# Shaping a minibinder against a Halanaerobium protein adenylyltransferase

A glutamate stood out on one helix of the target, a protein adenylyltransferase from Halanaerobium, offering a negative charge at a site rich in nonpolar side chains. A 63-residue minibinder was modelled against this site and changed step by step.

Target sequence: MGQDLYYFAGKLREEDIIKGNTHFAKYQYIETSAIKLFEELKEENYLIGTSFNQFSEKASYYMAELNIIHPFREGNGRTIREFIKILALKNGYQIKWNSINQKTLFKASVESVLNLDPLIKCIKGAIKS

Starting binder: QYRYELRRGGNGDLADVAFAIRMAMTGFMDMKEVARYLRSNGFIVSDDITLDELIEAFRELLQ

Backbone model:
Amino acid sequence: MGQDLYYFAGKLREEDIIKGNTHFAKYQYIETSAIKLFEELKEENYLIGTSFNQFSEKASYYMAELNIIHPFREGNGRTIREFIKILALKNGYQIKWNSINQKTLFKASVESVLNLDPLIKCIKGAIKS
Amino acid sequence: QYRYELRRGGNGDLADVAFAIRMAMTGFMDMKEVARYLRSNGFIVSDDITLDELIEAFRELLQ
């Protein structure tokens, strides 16, 4: 799990290296934010013991944060979806991502910078499907 | 008064707008840096766009 994070951050750094301070700052933010996010998840014991509603809300938060810190051109959303699917499985839930319309999930993912509720609805629906 | 025009030029991606909003909200980028970032990612946006204007334009593009 931690190796997937470092691979992910490394790939972003290589793809986004362009001359200028703005792209260097993006790199620094992405790496630092990803490390902090996974430390938060570890501190929450990977959500073990949470209710269905609590799990759905917290998993959405982690998914949203991962989506926001790396705006994808290559469709790395598959890696994030697999991570969340594994997290759900460890909590006794099966996520069926193929039961969710891809455009709906993308819209919920980008909207999550302002409002997490659409993504929570997507995750709840993907579990109950 | 016309202050901004946020629209997709070329191959802009709405995920880049979400990232830019997060950078502005955390203070990691000021709005001039945000505007420059968005222009480098295929959006048309003025140098004097405010965060509220960016958020409103983003919501319009989502709908």

All structures and outcomes here were computed, and none was measured in an experiment. Each variant was made from, and compared with, the best design up to that point, called the parent sequence.

In the starting model, the binder's first helix supplied much of the interface. Its R22 formed a salt bridge with that glutamate, target E65, while F19 lay against target K26, Y29 and I69, and A18 and I21 met target V113. Binder F28, in a loop, covered target A25 and Y29. The third helix rested on the target stretch from K107 to L114.

## The first helix and its partners on the third

With R22K and F58M in place, predicted binding was weaker than for the starting design. Binder R22 had paired with target E65 and leaned on I68, and binder F58 had covered target V110, V113 and L114. The variant could not be placed reliably on the target, so its new contacts were unknown and neither change could be singled out.

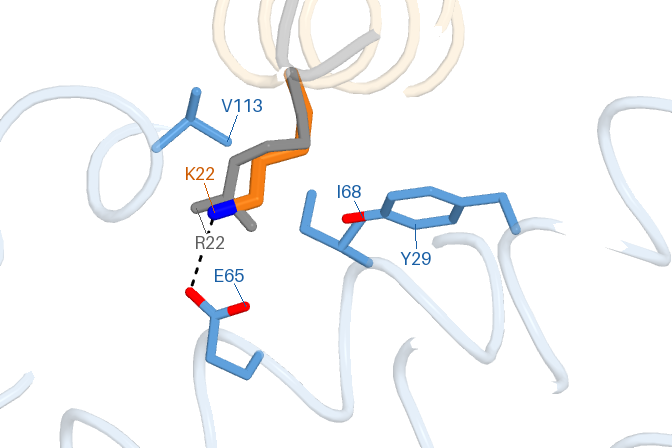
R22K near target Y29, E65, I68 and V113, with the old side chain in gray, the new one in orange and target residues in blue. These views use one predicted model apiece and draw its polar contacts as dashes; the description keeps to bonds found in a majority of the models.

Given A15L and M25R together, affinity was expected to increase. Binder A15 had only grazed target V110, whereas leucine reached N67, F106 and V110. Position 25 stayed peripheral, with methionine brushing target V113 and arginine brushing V113 and L114. Binder L62 also gained contact with target V110. Better filling of a largely nonpolar patch by leucine was a plausible explanation, although the changes were not separated. Both were carried into the new parent sequence.

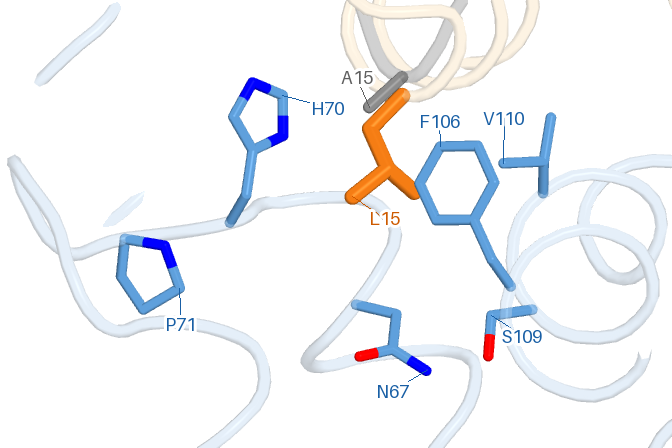
A15L among target N67, H70, F106, S109 and V110.

Comparing L15S with the parent sequence gave a far worse prediction. Serine touched target H70 and formed a hydrogen bond with it, but gave up leucine's contacts with target N67, F106 and V110. This single change suggested that a small polar group could not replace the nonpolar surface that leucine buried.

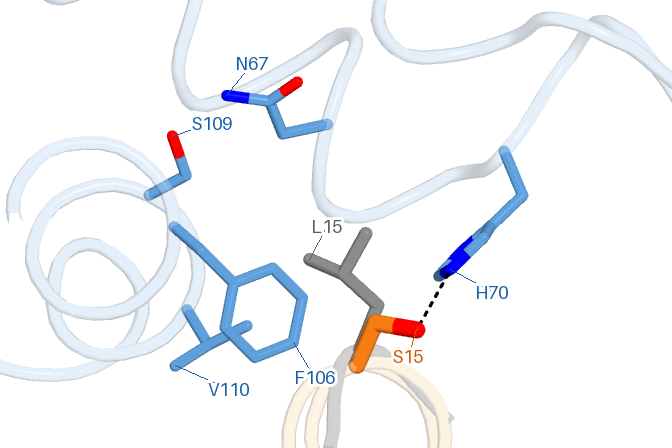
L15S beside target N67, H70, F106 and V110.

Against the parent sequence, L15A with R22K lost heavily on predicted binding. Alanine made no lasting contact where leucine had met target N67, F106 and V110. Lysine kept the salt bridge to target E65 and the contact with I68, and added V113. Elsewhere, binder F28 gained target Q28 and binder L62 lost target V110. The emptied patch at position 15 was the more visible cost, but lysine may have contributed.

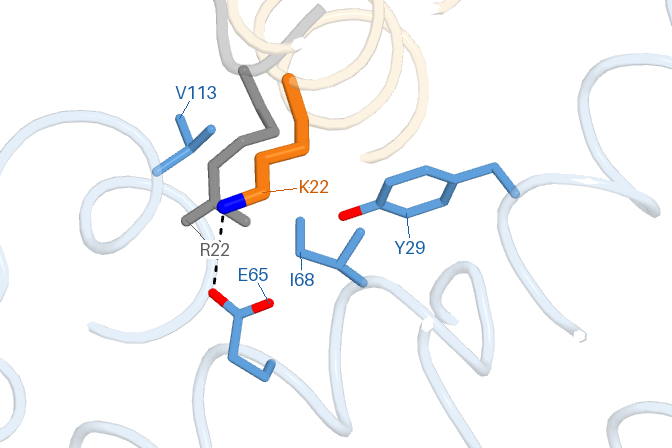
R22K with target Y29, E65, I68 and V113.

With R25T and L62W in place, modelled binding was much weaker than for the parent sequence. Binder R25 had only skimmed target V113 and L114, while L62 had touched target V110 and E111 and made a backbone hydrogen bond to K107. No dependable complex emerged. Tryptophan may have been too bulky there, though its effect could not be separated from that of threonine.

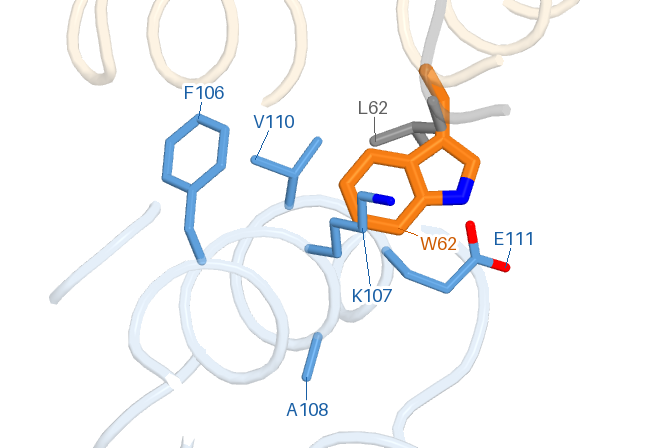
L62W alongside target K107, V110 and E111.

## Around target Y29 and E65

Once F19I and F28R were introduced, affinity was expected to fall sharply. Binder F19 had nestled among target K26, Y29, I69 and H70, and F28 had covered target A25 and Y29. The variant's position was too uncertain to read new contacts. Replacing both rings, one with a smaller branched group and one with a charge, plausibly stripped nonpolar cover from around target Y29.

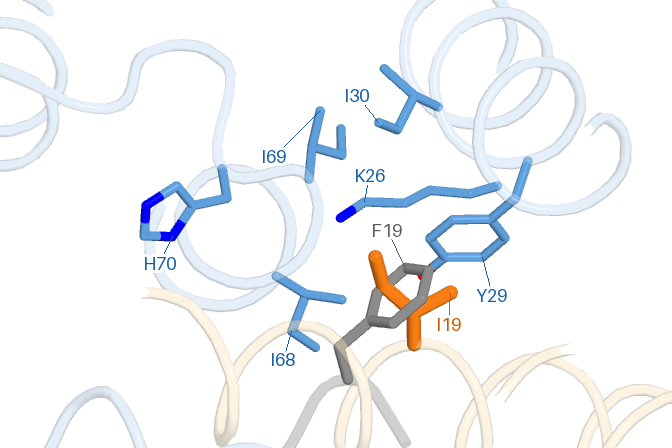
F19I among target K26, Y29, I30, I69 and H70.

The comparison of R22V plus T26S with the parent sequence came out far worse in the prediction. Binder R22 had engaged target E65 and I68, whereas T26 had scarcely reached target Y29. No reliable arrangement was found for the variant. Valine cannot form a salt bridge, which made it the likelier cause, though an unproven one.

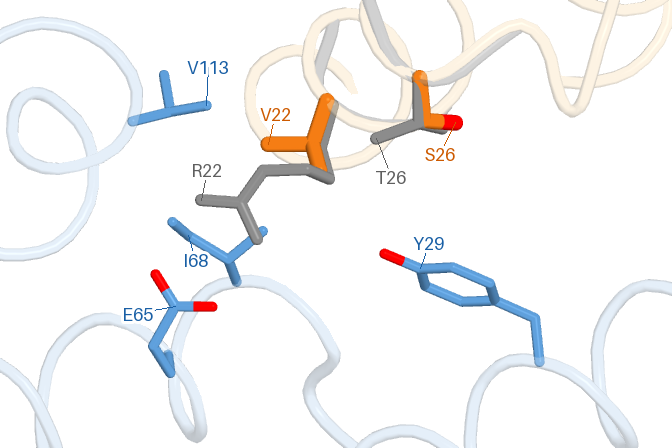
R22V and T26S, laid onto the earlier design's pose, near target Y29, E65, I68 and V113.

## Along the target helix from F106 to L114

Against the parent sequence, D13F was predicted to lose by a wide margin. The aspartate, in the loop before the binder's first helix, had lightly touched target F106. Phenylalanine found no stable partner, although binder N11 now met F106. These contacts did not explain so large a loss. Aspartate often stabilizes the start of a helix, so the cost may have lain within the binder.

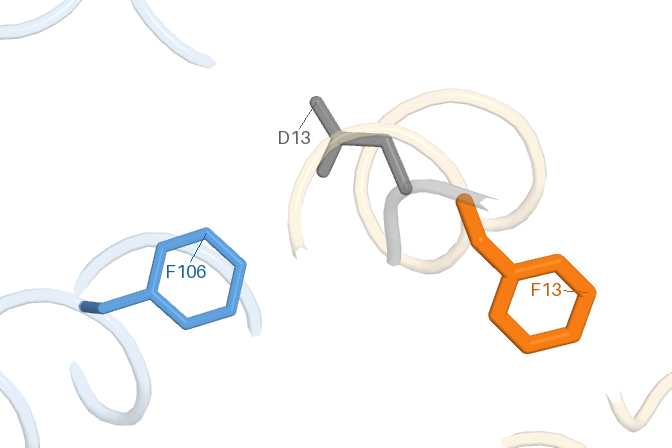
D13F near target F106.

With M23I and R25I in place, computed binding was far weaker than for the parent sequence. Binder I23 still met target Y29, as methionine had, and I25 kept a faint touch on target L114 but none on V113. Binder R22 gained target Y29, and binder M29 gained target A25. The contacts offered no clear cause, though isoleucine branches close to the backbone and may have suited the first helix less well.

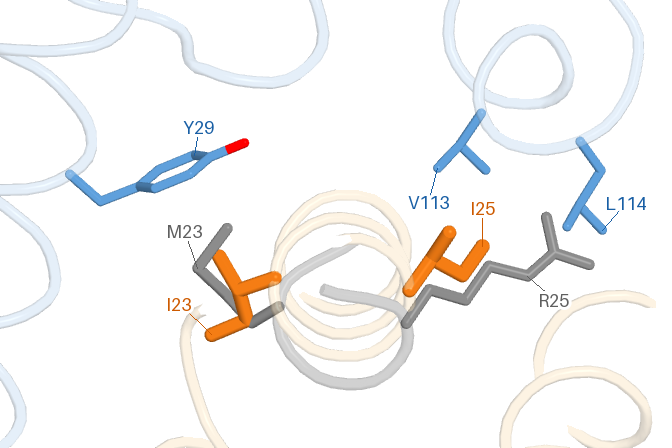
M23I and R25I with target Y29, V113 and L114.

Following G12A and L15A, affinity was expected to drop steeply. Neither glycine nor alanine at loop position 12 held a contact with the target. At position 15, leucine's packing against target N67, F106 and V110 shrank to a light touch on the latter two. Binder A18 gained target V110 and F58 gained target E111, while L62 lost target V110. The result again pointed to a need for bulk at position 15, although losing a flexible glycine could also have mattered.

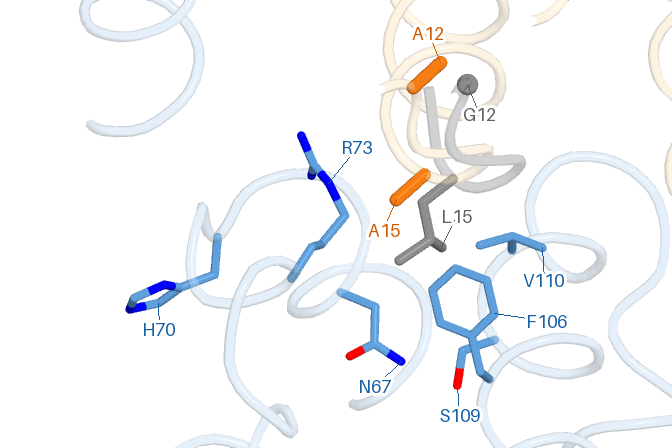
L15A and G12A near target N67, H70, R73, F106 and V110.

Set beside the parent sequence, L14K with L15F gave a worse prediction. Binder L14 had contacted target F106 and V110, and lysine retained only V110. F15 kept leucine's partners and added target S109. Binder N11 gained target F106 and R22 gained target Y29, but L62 lost its backbone hydrogen bond to target K107. Added contacts evidently did not guarantee a better fit: the ring may have been too large, or the lysine poorly suited to a nonpolar patch.

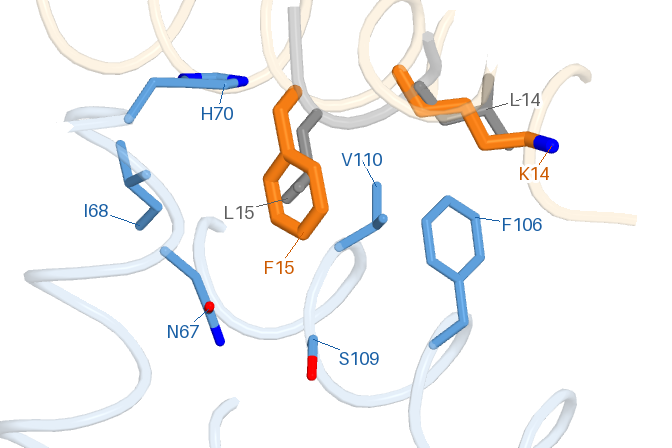
L15F and L14K beside target N67, F106, S109 and V110.

## Around target V113 and L114

Against the parent sequence, A18L with F28V fell far behind on predicted binding. Binder A18 had sat against target V113, and F28 against target A25 and Y29. The variant had no trustworthy placement. Crowding at position 18, lost coverage at position 28, or both could have been responsible.

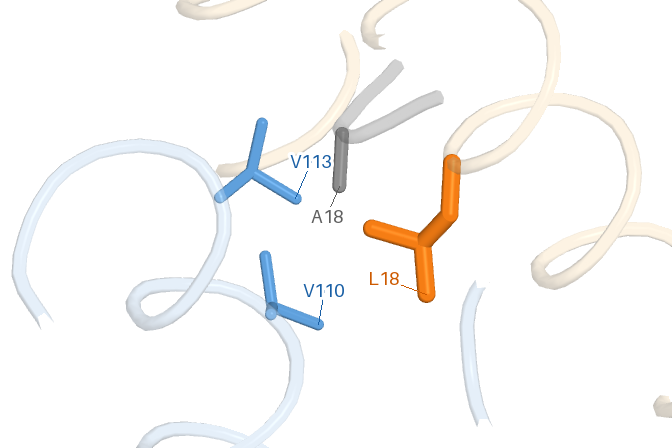
A18L facing target V110 and V113.

With R25D and I55V in place, predicted binding was weaker than for the parent sequence. Aspartate lost arginine's glancing contact with target V113 and L114. On the third helix, valine still met target L114, as isoleucine had, but binder L62 lost its backbone hydrogen bond to target K107. Either the reversed charge or the shorter nonpolar side chain might have loosened this edge.

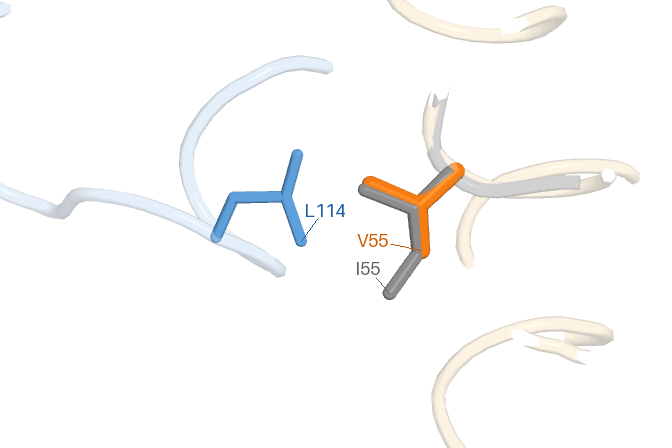
I55V next to target L114.

Given A18V and F19I, affinity was expected to decrease greatly. Binder A18 had met target V113, and F19 had spanned target K26, Y29, I69 and H70, but the new complex was too uncertain to interpret. Both variants containing F19I had now fared badly, as had both that enlarged A18, though always alongside another change.

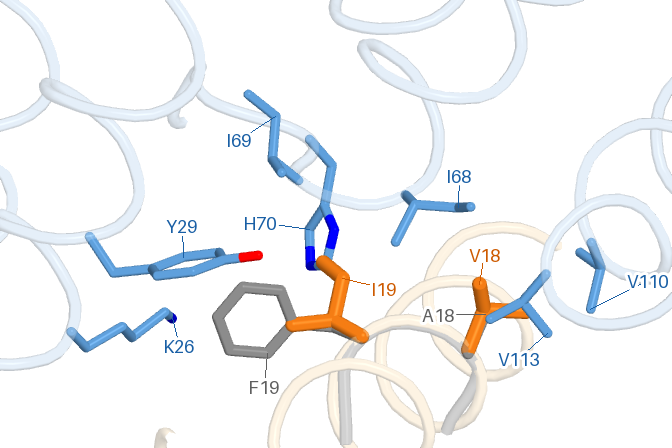
F19I and A18V, laid onto the earlier design's pose, with target K26, Y29, I69, H70 and V113.

Comparing F58M alone with the parent sequence gave a better prediction, and the change was carried forward. On the third helix, methionine kept the ring's contacts with target V110, V113 and L114, while binder R59 lost contact with L114. A flexible nonpolar chain may have fitted the same surface more comfortably. This cast suspicion on R22K in the first variant, although that variant had a different parent sequence.

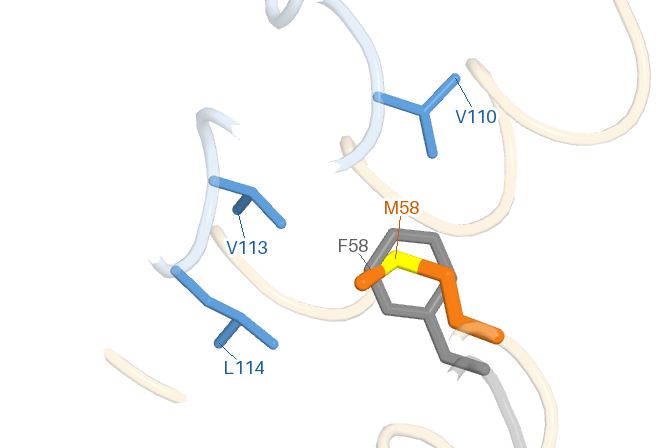
F58M against target V110, V113 and L114.

Against the new parent sequence, A18F lost badly on modelled binding. Alanine had fitted against target V113, whereas phenylalanine left the binder without a credible placement. This isolated change supported the inference that position 18 had little spare room, in keeping with the leucine and valine variants.

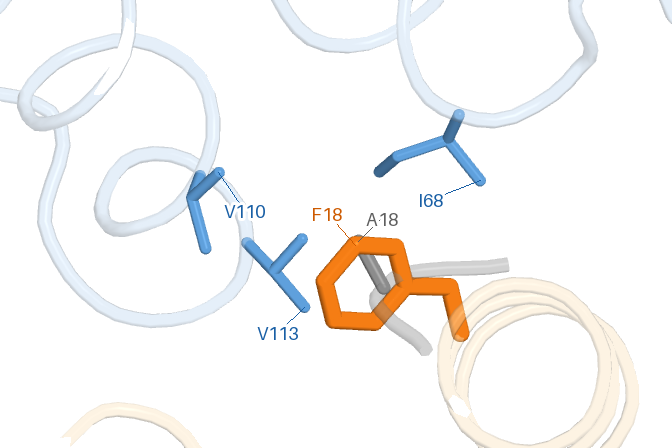
A18F near target I68, V110 and V113.

## Beyond the rim of the interface

With E5R and N41R in place, predicted binding was stronger than for the parent sequence, and both changes were kept. Neither binder position, 5 in a loop or 41 in the second helix, made a persistent target contact before or after. Binder L15 gained target S109, but the contacts did not clearly explain the improvement. A more positive overall charge or a subtle shift in the fold may have helped.

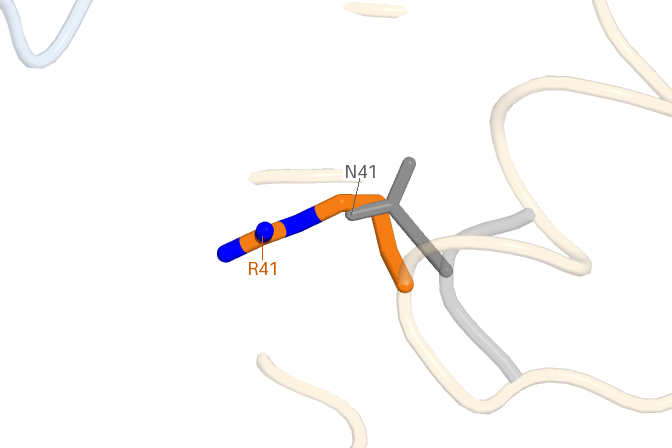
N41R, with no target residue close enough to be drawn.

## The whole interface

The best design combined E5R, A15L, M25R, N41R and F58M. It had a confidently modelled interface and was predicted to bind far better than the starting design.

Final binder: QYRYRLRRGGNGDLLDVAFAIRMARTGFMDMKEVARYLRSRGFIVSDDITLDELIEAMRELLQ

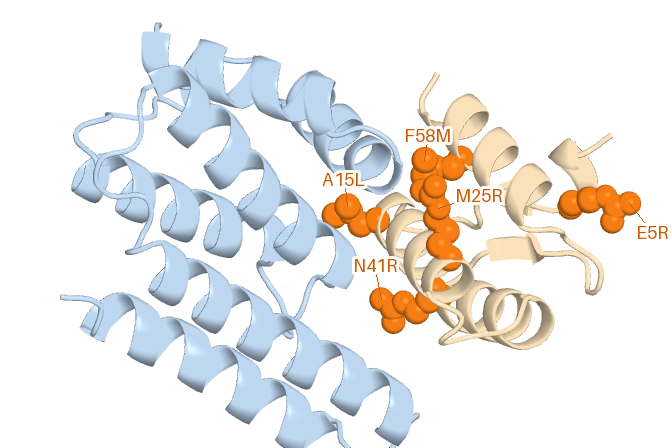
The final complex, with the target in pale blue, the binder in pale orange and side chains that differ from the start as orange spheres.

The predictions favored a first helix with leucine at 15 against target N67, F106, S109 and V110, a small alanine at 18 against target V113, and arginine at 22 paired with target E65. Paired changes suggested keeping aromatic rings at binder 19 and 28 around target Y29, and leucines at binder 14 and 62 beside target V110. At binder 58, methionine was preferred to phenylalanine over target V110, V113 and L114.

The predictions argued most directly against a small polar residue at binder 15, a bulky one at 18, and phenylalanine in place of the loop aspartate at 13. Overall, they favored nonpolar side chains sized to each patch of this target, with a long, positively charged one reaching its E65.